How can an antibody grip a surface where greasy helical side chains lie among lysines, beside strands and loops bearing aromatic and polar groups? It must cover hydrophobic surface without leaving buried polar groups unpartnered. The target here is a DUF1659 domain-containing protein from Clostridium. All structures and outcomes below are model predictions, untested by experiment.

Target sequence: MEITTLTKKSLVLKYEVYNPEEDKNIPTSQKFSNIKTNASDEALKNVGEKLAVLINSTGVFIKKEENYIFD

Starting antibody Fv: VH: EVQLVESGGGVVQPGGSLRLSCVASGFTDDLNIVNWVRQAPGKGLEWVAFVLYDGLLTYYAESVRGRFTISRDDSKNTVFLQMDSLRPEDTAIYYCAKYSEYYDPDDNPYLFLHWGQGTLVTVSS VL: QSALTQPASVSGSPGQSITISCTGTTSDIGGYNFISWYQQHPGKAPKAIIFDVSKRPSGISNRFSGSKFGNTASLTISGLQAEDEADYYCAARSPNLILLFGGGTKVTVL

Predicted complex (target, then binder):
């Protein structure tokens, strides 16, 4: 029995960026909000790992966010 | 040797539609990020849209959101820009710009943006 | 959201050095190193001359150099030559992959 519908899928990368004005690392996230809703978890993981490499930061956490609406 | 060839430009009336194509060849990496960038006559460069992989992720400039659609064929060698509800301010040379990924001797990745020669879109009465 | 700011024009005499500035924010220039410079001659497609702040593609003269300090990137052309007369654009690739361009700088060789 389906009681929810997936309405939005996002990929979130969390990491730190050095802020020279405060001379410290600042928590930062990038959210990619226009992911195809039928994208597989494998495709998302692979893209997230590639994006983490492309931002050239260590310790990147890759998260999936999904929004549902009750039917 | 990498190449990007745009086509599909032309003259169209306001409210009309055009479909641009960009054919890529010679790329040896599997990074597949393609941009459209436009330049109005006598003006600067303006980013329009990009597509990642098979359309998994697309983004659009606010000036074209809802009117333009970027997509890719099954071969992933051709990217399309469907332009609907065209306005005179959309008149520009449209460039296809695709990243390639390279690695330096220390195995650090870097991205290099390759450009096509552009295709002219004119929206006028 | 943020536009990259370049001077509208810069001029110099043959043999001189000139510098073009490109100012943005921490989110496009200060916090990342994905800054590139493009040369565009009239009627031609843009050509990359600097990427990743300071790296030169193969075939680009070492007269072109790039740097960054804070939220400002700079392109320096030393030994200015007539063929350097062109429009120059800075660009930043934000971490969300969107490209931001500067408004362009017309370089005139006097």
């Amino acid at each position: 029995m389906e009681i929810t519908t997936l309405t939005k899928k996002s990929l979130v990368l969390k990491y730190e960026v050095y802020n020279p004005e405060e001379d410290k690392n600042i928590p930062t996230s990038q959210k990619f909000s226009n992911i195809k809703t039928n994208a597989s978890d494998e495709a998302l993981k692979n893209v997230g790992e590639k994006l983490a490499v492309l931002i050239n930061s260590t310790g990147v956490f890759i998260k999936k966010e999904e929004n549902y609406i009750f039917d | 040797e990498v190449q990007l060839v745009e086509s599909g430009g032309g003259v169209v009336q306001p409210g009309g539609s055009l479909r641009l194509s960009c054919v890529a060849s010679g790329f040896t990496d599997d990074l597949n990020i393609v941009n459209w960038v436009r330049q109005a006559p006598g003006k600067g460069l303006e980013w329009v849209a990009f597509v990642l992989y098979d359309g998994l992720l697309t983004y659009y400039a606010e000036s074209v959101r809802g009117r333009f659609t970027i997509s890719r064929d099954d071969s992933k060698n051709t990217v399309f820009l469907q332009m609907d509800s065209l306005r005179p301010e959309d008149t520009a040379i449209y460039y296809c710009a695709k990243y390639s990924e390279y690695y330096d001797p220390d195995d650090n990745p870097y991205l290099f943006l390759h450009w096509g020669q552009g295709t002219l879109v004119t929206v006028s009465s | 959201q943020s536009a990259l700011t370049q001077p509208a024009s810069v001029s110099g005499s043959p043999g001189q050095s000139i510098t073009i500035s490109c100012t943005g924010t921490t989110s496009d220039i200060g916090g990342y190193n994905f800054i590139s410079w493009y040369q565009q001659h009239p009627g031609k497609a843009p050509k990359a001359i600097i990427f990743d702040v300071s790296k030169r593609p193969s075939g680009i003269s070492n007269r072109f150099s790039g740097s960054k300090f804070g939220n400002t990137a700079s392109l320096t052309i030393s030994g200015l030559q007539a063929e350097d007369e062109a429009d120059y654009y800075c660009a930043a690739r934000s971490p969300n992959l969107i490209l931001l361009f500067g408004g362009g700088t017309k370089v005139t060789v006097l």

Numbering is sequential along each chain. Binder residues are labelled VH or VL, and unlabelled residues belong to the target. Each trial mutates the running best, initially the starting design.

## Trial 1

VH L57 lies against F32, N34 and I35, and VH P109 against V53; VH G55 grazes K36, and VL G31 grazes V17. What do VH G55→P, VH L57→E, VH P109→Y and VL G31→L do to the interaction?

Result: They are predicted to loosen it, and no reliable pose emerges. A carboxylate may suit F32 and I35 poorly, but no mutation is isolated.

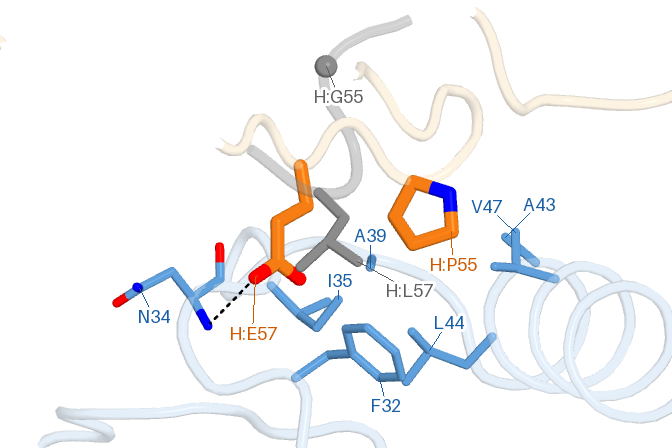
VH L57→E and VH G55→P near F32, I35 and V47, with old side chains gray, new ones orange and target residues blue. Only one of the repeated predictions is pictured each time, with dashes for its possible hydrogen bonds; the description keeps to bonds found in a majority of the models.

## Trial 2

VH L31 skims K50 and L54, VH G55 skims K36, and VL P95 contacts Q30 and I55. Would VH L31→V, VH G55→I and VL P95→G strengthen the grip?

Result: No, predicted binding stays roughly level, so the starting design remains. VH I55 reaches I35, L44 and V47, and VH V31 meets K50. Losses may offset this: VH Y53 and VH L56 leave V47, and VL G95 gives up I55.

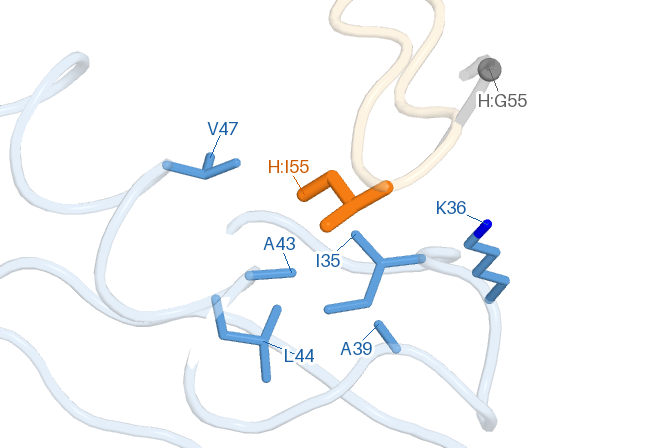
VH G55→I near I35, L44 and V47, with the old binder overlaid on the new pose.

## Trial 3

VH G55 grazes K36, while VH L56 touches V47 and shares a backbone hydrogen bond with K36. VL S94 has no lasting contact. Do VH G55→I, VH L56→G and VL S94→G weaken or strengthen association?

Result: They strengthen it in the model, and all three enter the running best. VH I55, in CDR-H2, nestles among I35, A39, A43, L44 and V47 and takes over the K36 backbone bond. Compared with trial 2, the neighbouring glycine may let the isoleucine settle further into this hydrophobic patch.

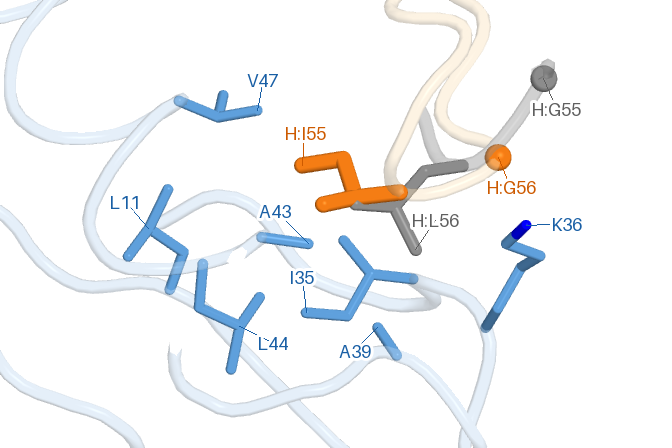
VH G55→I and VH L56→G near I35, K36, L44 and V47, with the old binder overlaid on the new pose.

## Trial 4

VH L31 now contacts K50, VL T26 contacts N19, VL N33 brushes N56, and VL D52 has no steady partner. With VH L31→K, VL T26→Q, VL N33→S and VL D52→E, is binding stronger or weaker?

Result: Much weaker, by prediction, with no trustworthy pose. Repulsion between VH K31 and K50 is one possible cause.

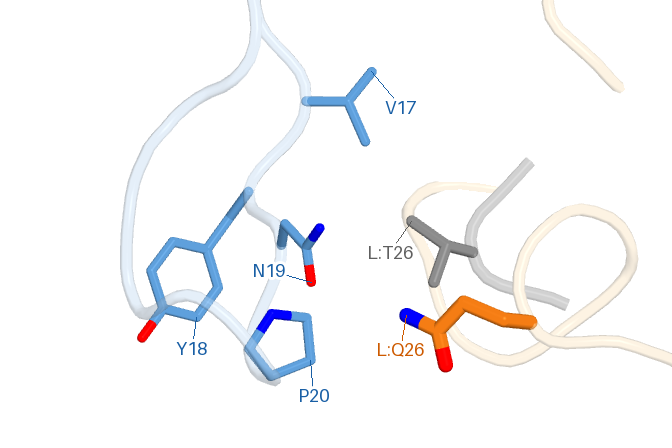
VL T26→Q near V17, N19 and P20.

## Trial 5

VH P109 rests on V53, which VH Y110 brushes, and VL T26 meets N19. After VH P109→N, VH Y110→H and VL T26→G, does the binder hold on as well?

Result: No, it is expected to hold less well. VH N109 and VH H110 only skim V53, and VL G26 loses N19. An amide probably covers valine less well than proline's ring does.

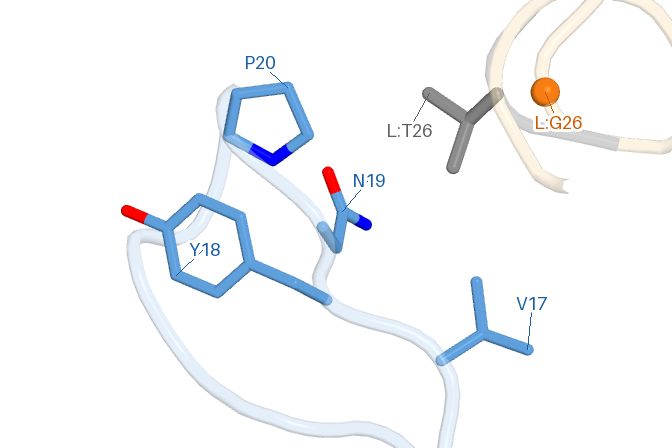
VL T26→G near V17, N19 and P20.

## Trial 6

VH I55 fills its patch and bonds to K36, VH L57 contacts F32 and I35, VL N96 grazes Q30 and F32, and VH L113 has no steady contact. What is the verdict on VH I55→G, VH L57→I, VH L113→M and VL N96→G?

Result: Very unfavourable, with much weaker predicted binding and no dependable pose. Emptying the hydrophobic patch is the likeliest cause.

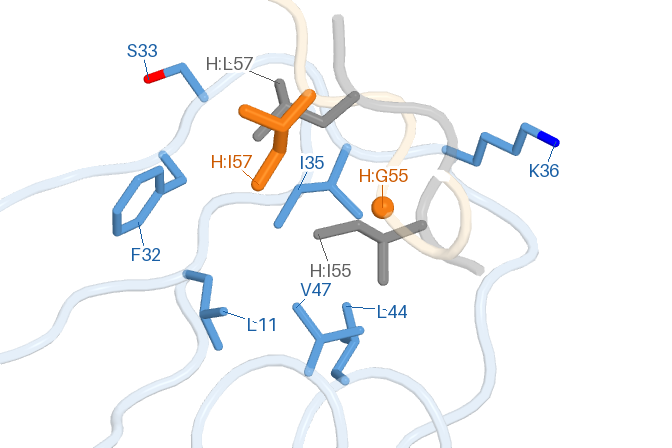
VH I55→G and VH L57→I near F32, I35, L44 and V47.

## Trial 7

VH L52 sits against the helical residues V47 and L51. What does VH L52→I do to the interaction?

Result: It tightens the modelled interaction and joins the running best. VH I52 keeps the same partners, so contacts alone do not explain the gain. Its β-branched shape may fit better or steady the loop.

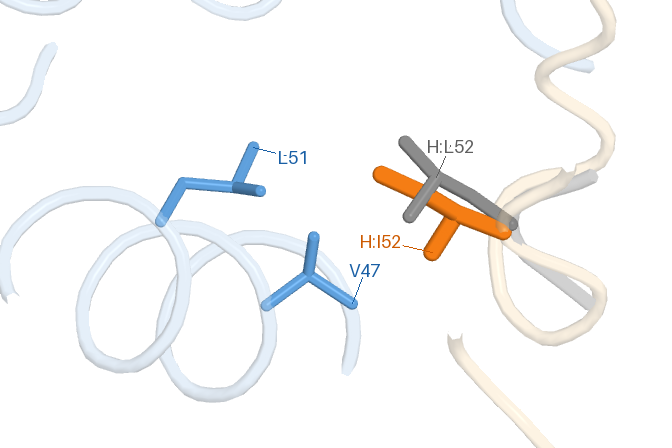
VH L52→I beside V47 and L51.

## Trial 8

VH L31 now lacks a steady contact, VH P109 meets V53, and VH L111 spans K50, V53 and L54. Would VH L31→V, VH P109→I and VH L111→I strengthen the grip?

Result: No, the predicted grip weakens. VH V31 gains N46, V47 and K50, and VH I111 keeps its partners, but VH I109 only grazes V53. Proline's shape may matter more here than hydrophobicity alone.

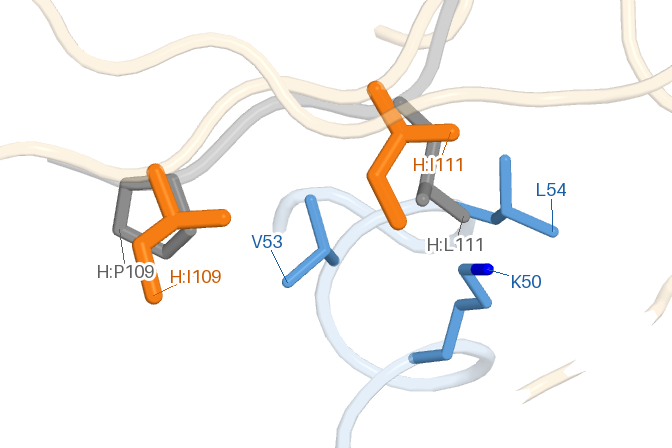
VH L111→I and VH P109→I near K50, V53 and L54.

## Trial 9

VH L57 covers F32 and I35. Does VH L57→P weaken or strengthen association?

Result: It sharply weakens the computed association. VH P57 keeps I35 but loses F32, which VH I52 picks up. Proline's shorter reach or constrained backbone may be costly in this design.

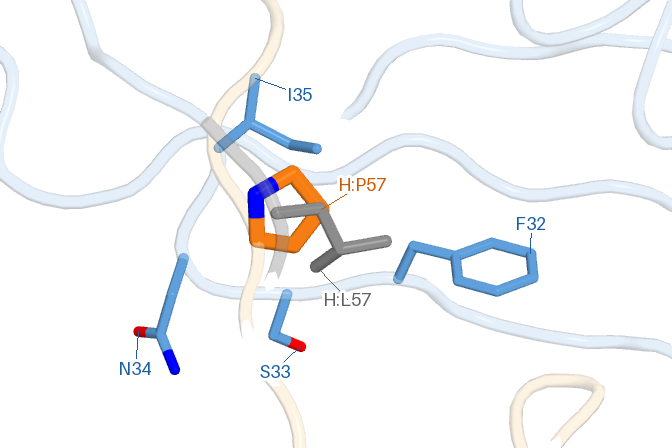
VH L57→P beside F32 and I35.

## Trial 10

VH D54 hydrogen-bonds to K36 through backbone, and VH I55 fills its patch. VL R93 brushes Y15 and Q30, while VL L97 contacts F32, L51, L54 and I55. With VH D54→E, VH I55→V, VL R93→Q and VL L97→P, is binding stronger or weaker?

Result: Weaker, the model predicts. VH E54 trades its bond for contact with V47, VH V55 misses A39, and VL P97 retains only F32. Reduced hydrophobic coverage is a plausible reason.

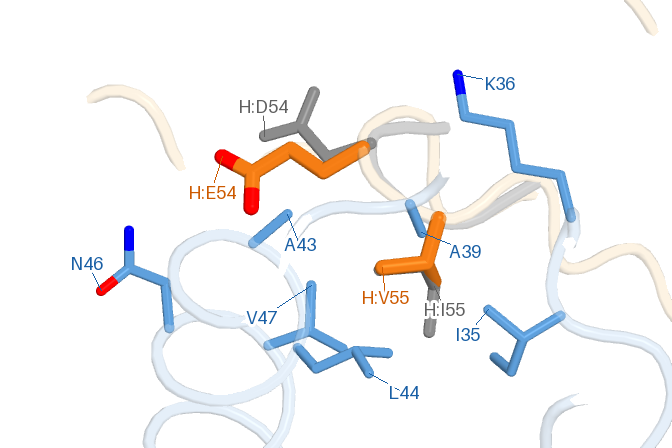
VH I55→V and VH D54→E near K36, A39 and V47.

## Trial 11

VH G56 lightly touches N34, I35 and K36. After VH G56→N, does the binder hold on as well?

Result: No, its predicted hold slackens. VH N56 leans on K36, while VL N96 loses a hydrogen bond to Q30. The loop may need glycine's flexibility more than an added contact.

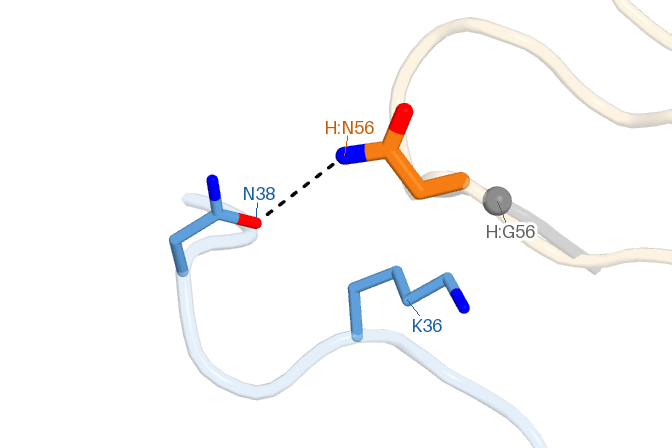
VH G56→N near K36 and N38.

## Trial 12

VH I52 contacts V47 and L51, VH G56 skims the K36 loop, and VH Y59 meets F32. What is the verdict on VH I52→V, VH G56→D and VH Y59→F?

Result: Strongly unfavourable for predicted binding. VH V52 loses L51, VH D56 touches K36 without a salt bridge, and VH F59 keeps F32. A shorter hydrophobe and the lost glycine may both contribute.

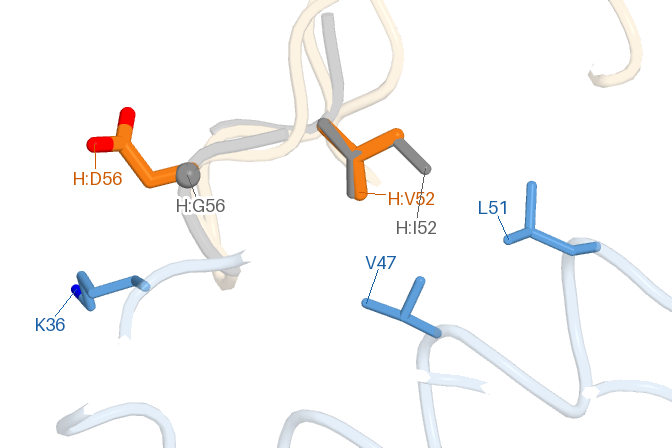
VH I52→V and VH G56→D near K36, V47 and L51.

## Trial 13

VH D54 bonds to K36, VL F34 contacts L54, and VL R93 brushes Y15 and Q30. What do VH D54→E, VL F34→G and VL R93→Q do to the interaction?

Result: Nothing notable; the modelled interaction holds and the running best stays. VH E54 meets V47, and VL Q93 contacts L54, perhaps compensating for the missing ring. This shifts suspicion in trial 10 toward VH I55→V or VL L97→P.

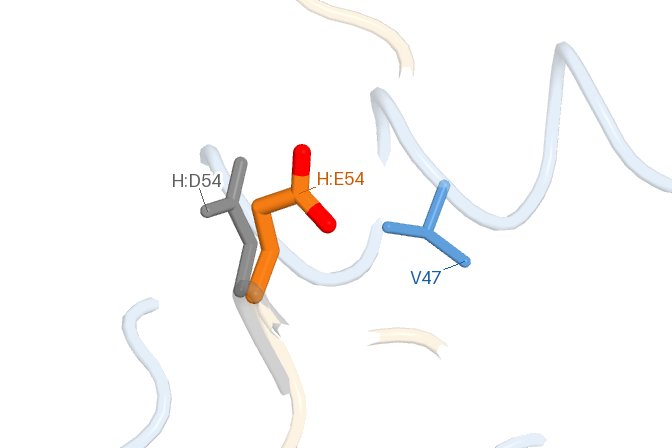
VH D54→E beside V47.

## Trial 14

VH Y59 meets F32, VH Y99 covers L54, and VH L111 spans K50, V53 and L54. Would VH Y59→F, VH Y99→V and VH L111→V strengthen the grip?

Result: No, the expected grip is far weaker. VH F59 keeps F32, but VH V99 loses L54 and VH V111 loses K50. Two small valines probably leave the helix poorly covered.

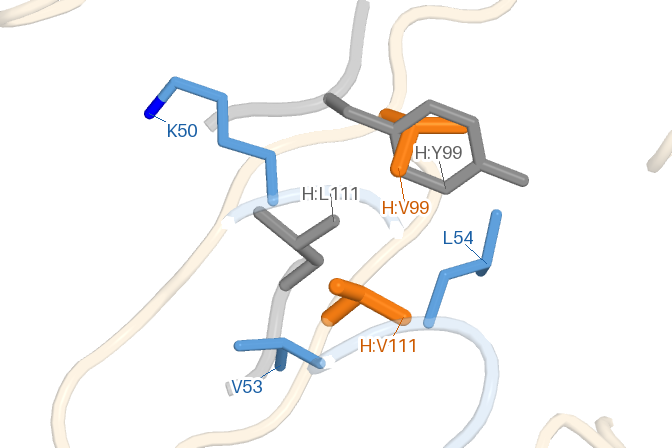
VH L111→V and VH Y99→V near K50, V53 and L54.

## Trial 15

VH D54 bonds to K36, VH I55 occupies its patch, and VH L111 lies along K50, V53 and L54. Do VH D54→Y, VH I55→E and VH L111→Y weaken or strengthen association?

Result: They greatly weaken predicted association, leaving the pose uncertain. Burying glutamate among aliphatic side chains would be costly, and the tyrosines may add crowding.

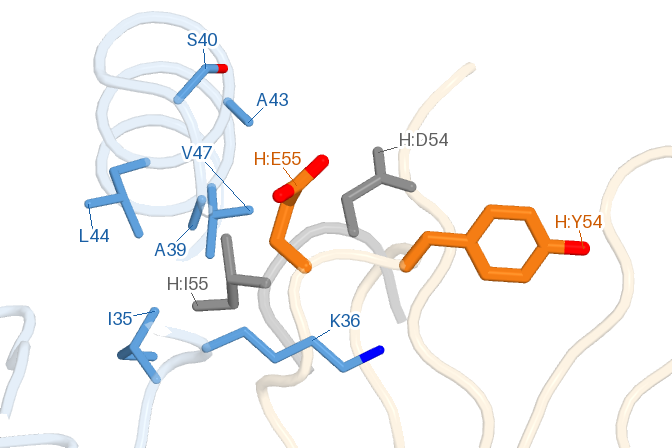
VH I55→E and VH D54→Y near I35, K36, L44 and V47.

## Trial 16

VH L31 and VL P95 lack steady contacts, VH D54 bonds to K36, and VH L111 spans K50, V53 and L54. With VH L31→V, VH D54→E, VH L111→I and VL P95→G, is binding stronger or weaker?

Result: Stronger, by prediction, and all four enter the running best. VH V31 meets N46, V47 and K50, VH I111 keeps V53 and L54, and VH E54 and VL G95 touch only lightly. VH D29 gains a salt bridge to K50, and VL R93 bonds to the L54 backbone. These additions may explain the gain, though no single mutation earns the credit. Trial 8 shared two of them, making its VH P109→I more suspect.

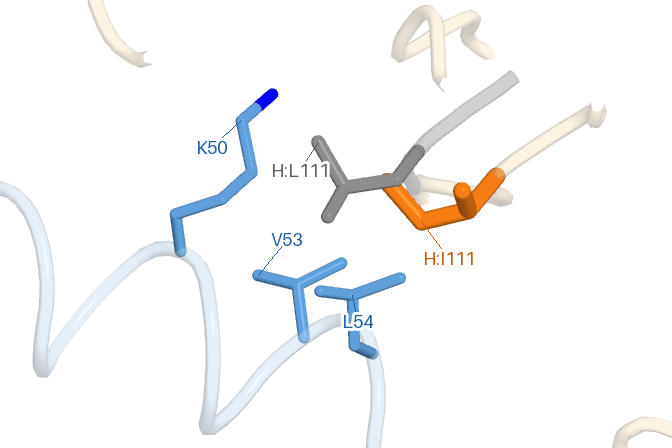
VH L111→I near K50, V53 and L54.

## Trial 17

VH I52 contacts V47, VH I111 covers V53 and L54, VL R93 bonds to L54, and VL L97 meets F32 and L51. After VH I52→V, VH I111→V, VL R93→N and VL L97→P, does the binder hold on as well?

Result: No, the computed hold is far poorer. Most partners persist, but VH V111 only skims V53 and L54, and VL N96 loses its backbone bond to Q30. Four smaller side chains probably leave a looser fit.

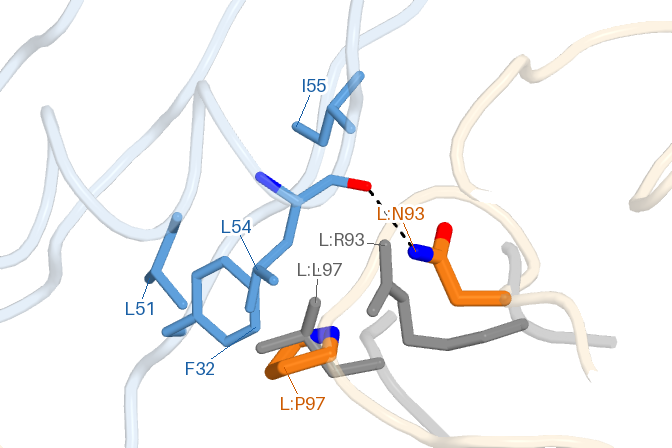
VL L97→P and VL R93→N near F32, L51 and L54.

## Trial 18

VH L57 still covers F32 and I35. What is the verdict on VH L57→P in this running best?

Result: Neutral; predicted binding is about unchanged, and leucine stays. Proline again loses F32, so that loss alone cannot explain trial 9. VH V31 shifts to L54, and VH I33 gains L51 and L54, which may compensate.

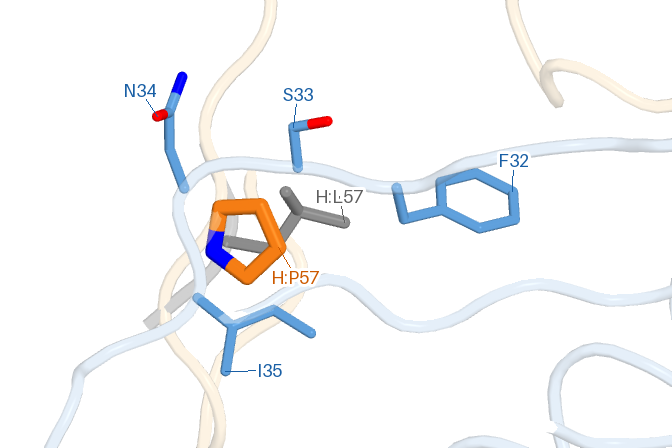
VH L57→P near F32, N34 and I35.

## What the target wants

The best design comes from trial 16, with a confidently modelled interface and far better predicted binding than the start. It carries VH L31→V, VH L52→I, VH D54→E, VH G55→I, VH L56→G, VH L111→I, VL S94→G and VL P95→G.

Final design: VH: EVQLVESGGGVVQPGGSLRLSCVASGFTDDVNIVNWVRQAPGKGLEWVAFVIYEIGLTYYAESVRGRFTISRDDSKNTVFLQMDSLRPEDTAIYYCAKYSEYYDPDDNPYIFLHWGQGTLVTVSS VL: QSALTQPASVSGSPGQSITISCTGTTSDIGGYNFISWYQQHPGKAPKAIIFDVSKRPSGISNRFSGSKFGNTASLTISGLQAEDEADYYCAARGGNLILLFGGGTKVTVL

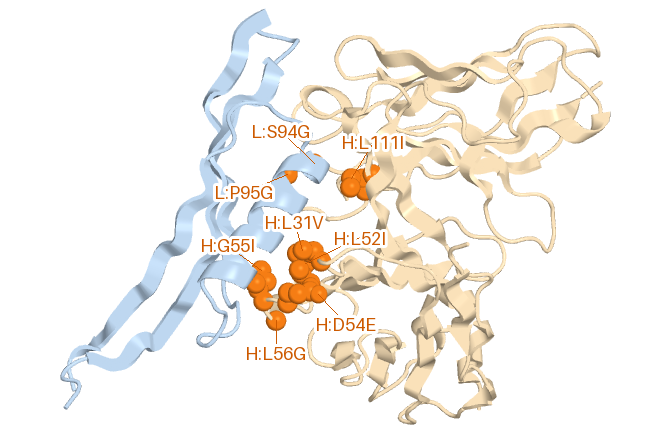
The final complex, with the target pale blue, the binder pale orange and mutated side chains as orange spheres.

The predictions favour well-fitted hydrophobes along the target's helical face. Isoleucine at VH 55 fills the patch of I35, A39, A43, L44 and V47 and bonds to the K36 backbone, with glycine preferred at VH 56. Isoleucine beats leucine at VH 52, against V47. VH V31, VH Y99, VH P109 and VH I111 cover the stretch from N46 to L54, while leucines at VH 57 and VL 97 meet F32.

Polar partners complete the modelled interface: acidic VH D29 and VH E101 pair with K50, VL Y32 bonds to Y15, VL N96 to Q30, and VL R93 to the L54 backbone.

The predictions disfavour asparagine at VH 56 and, depending on context, proline at VH 57. On evidence from combined mutations only, they also argue against charge at VH 55 or VH 57, lysine facing K50, replacing VH P109, and shrinking the hydrophobes at VH 52, VH 55, VH 99, VH 111 or VL 97.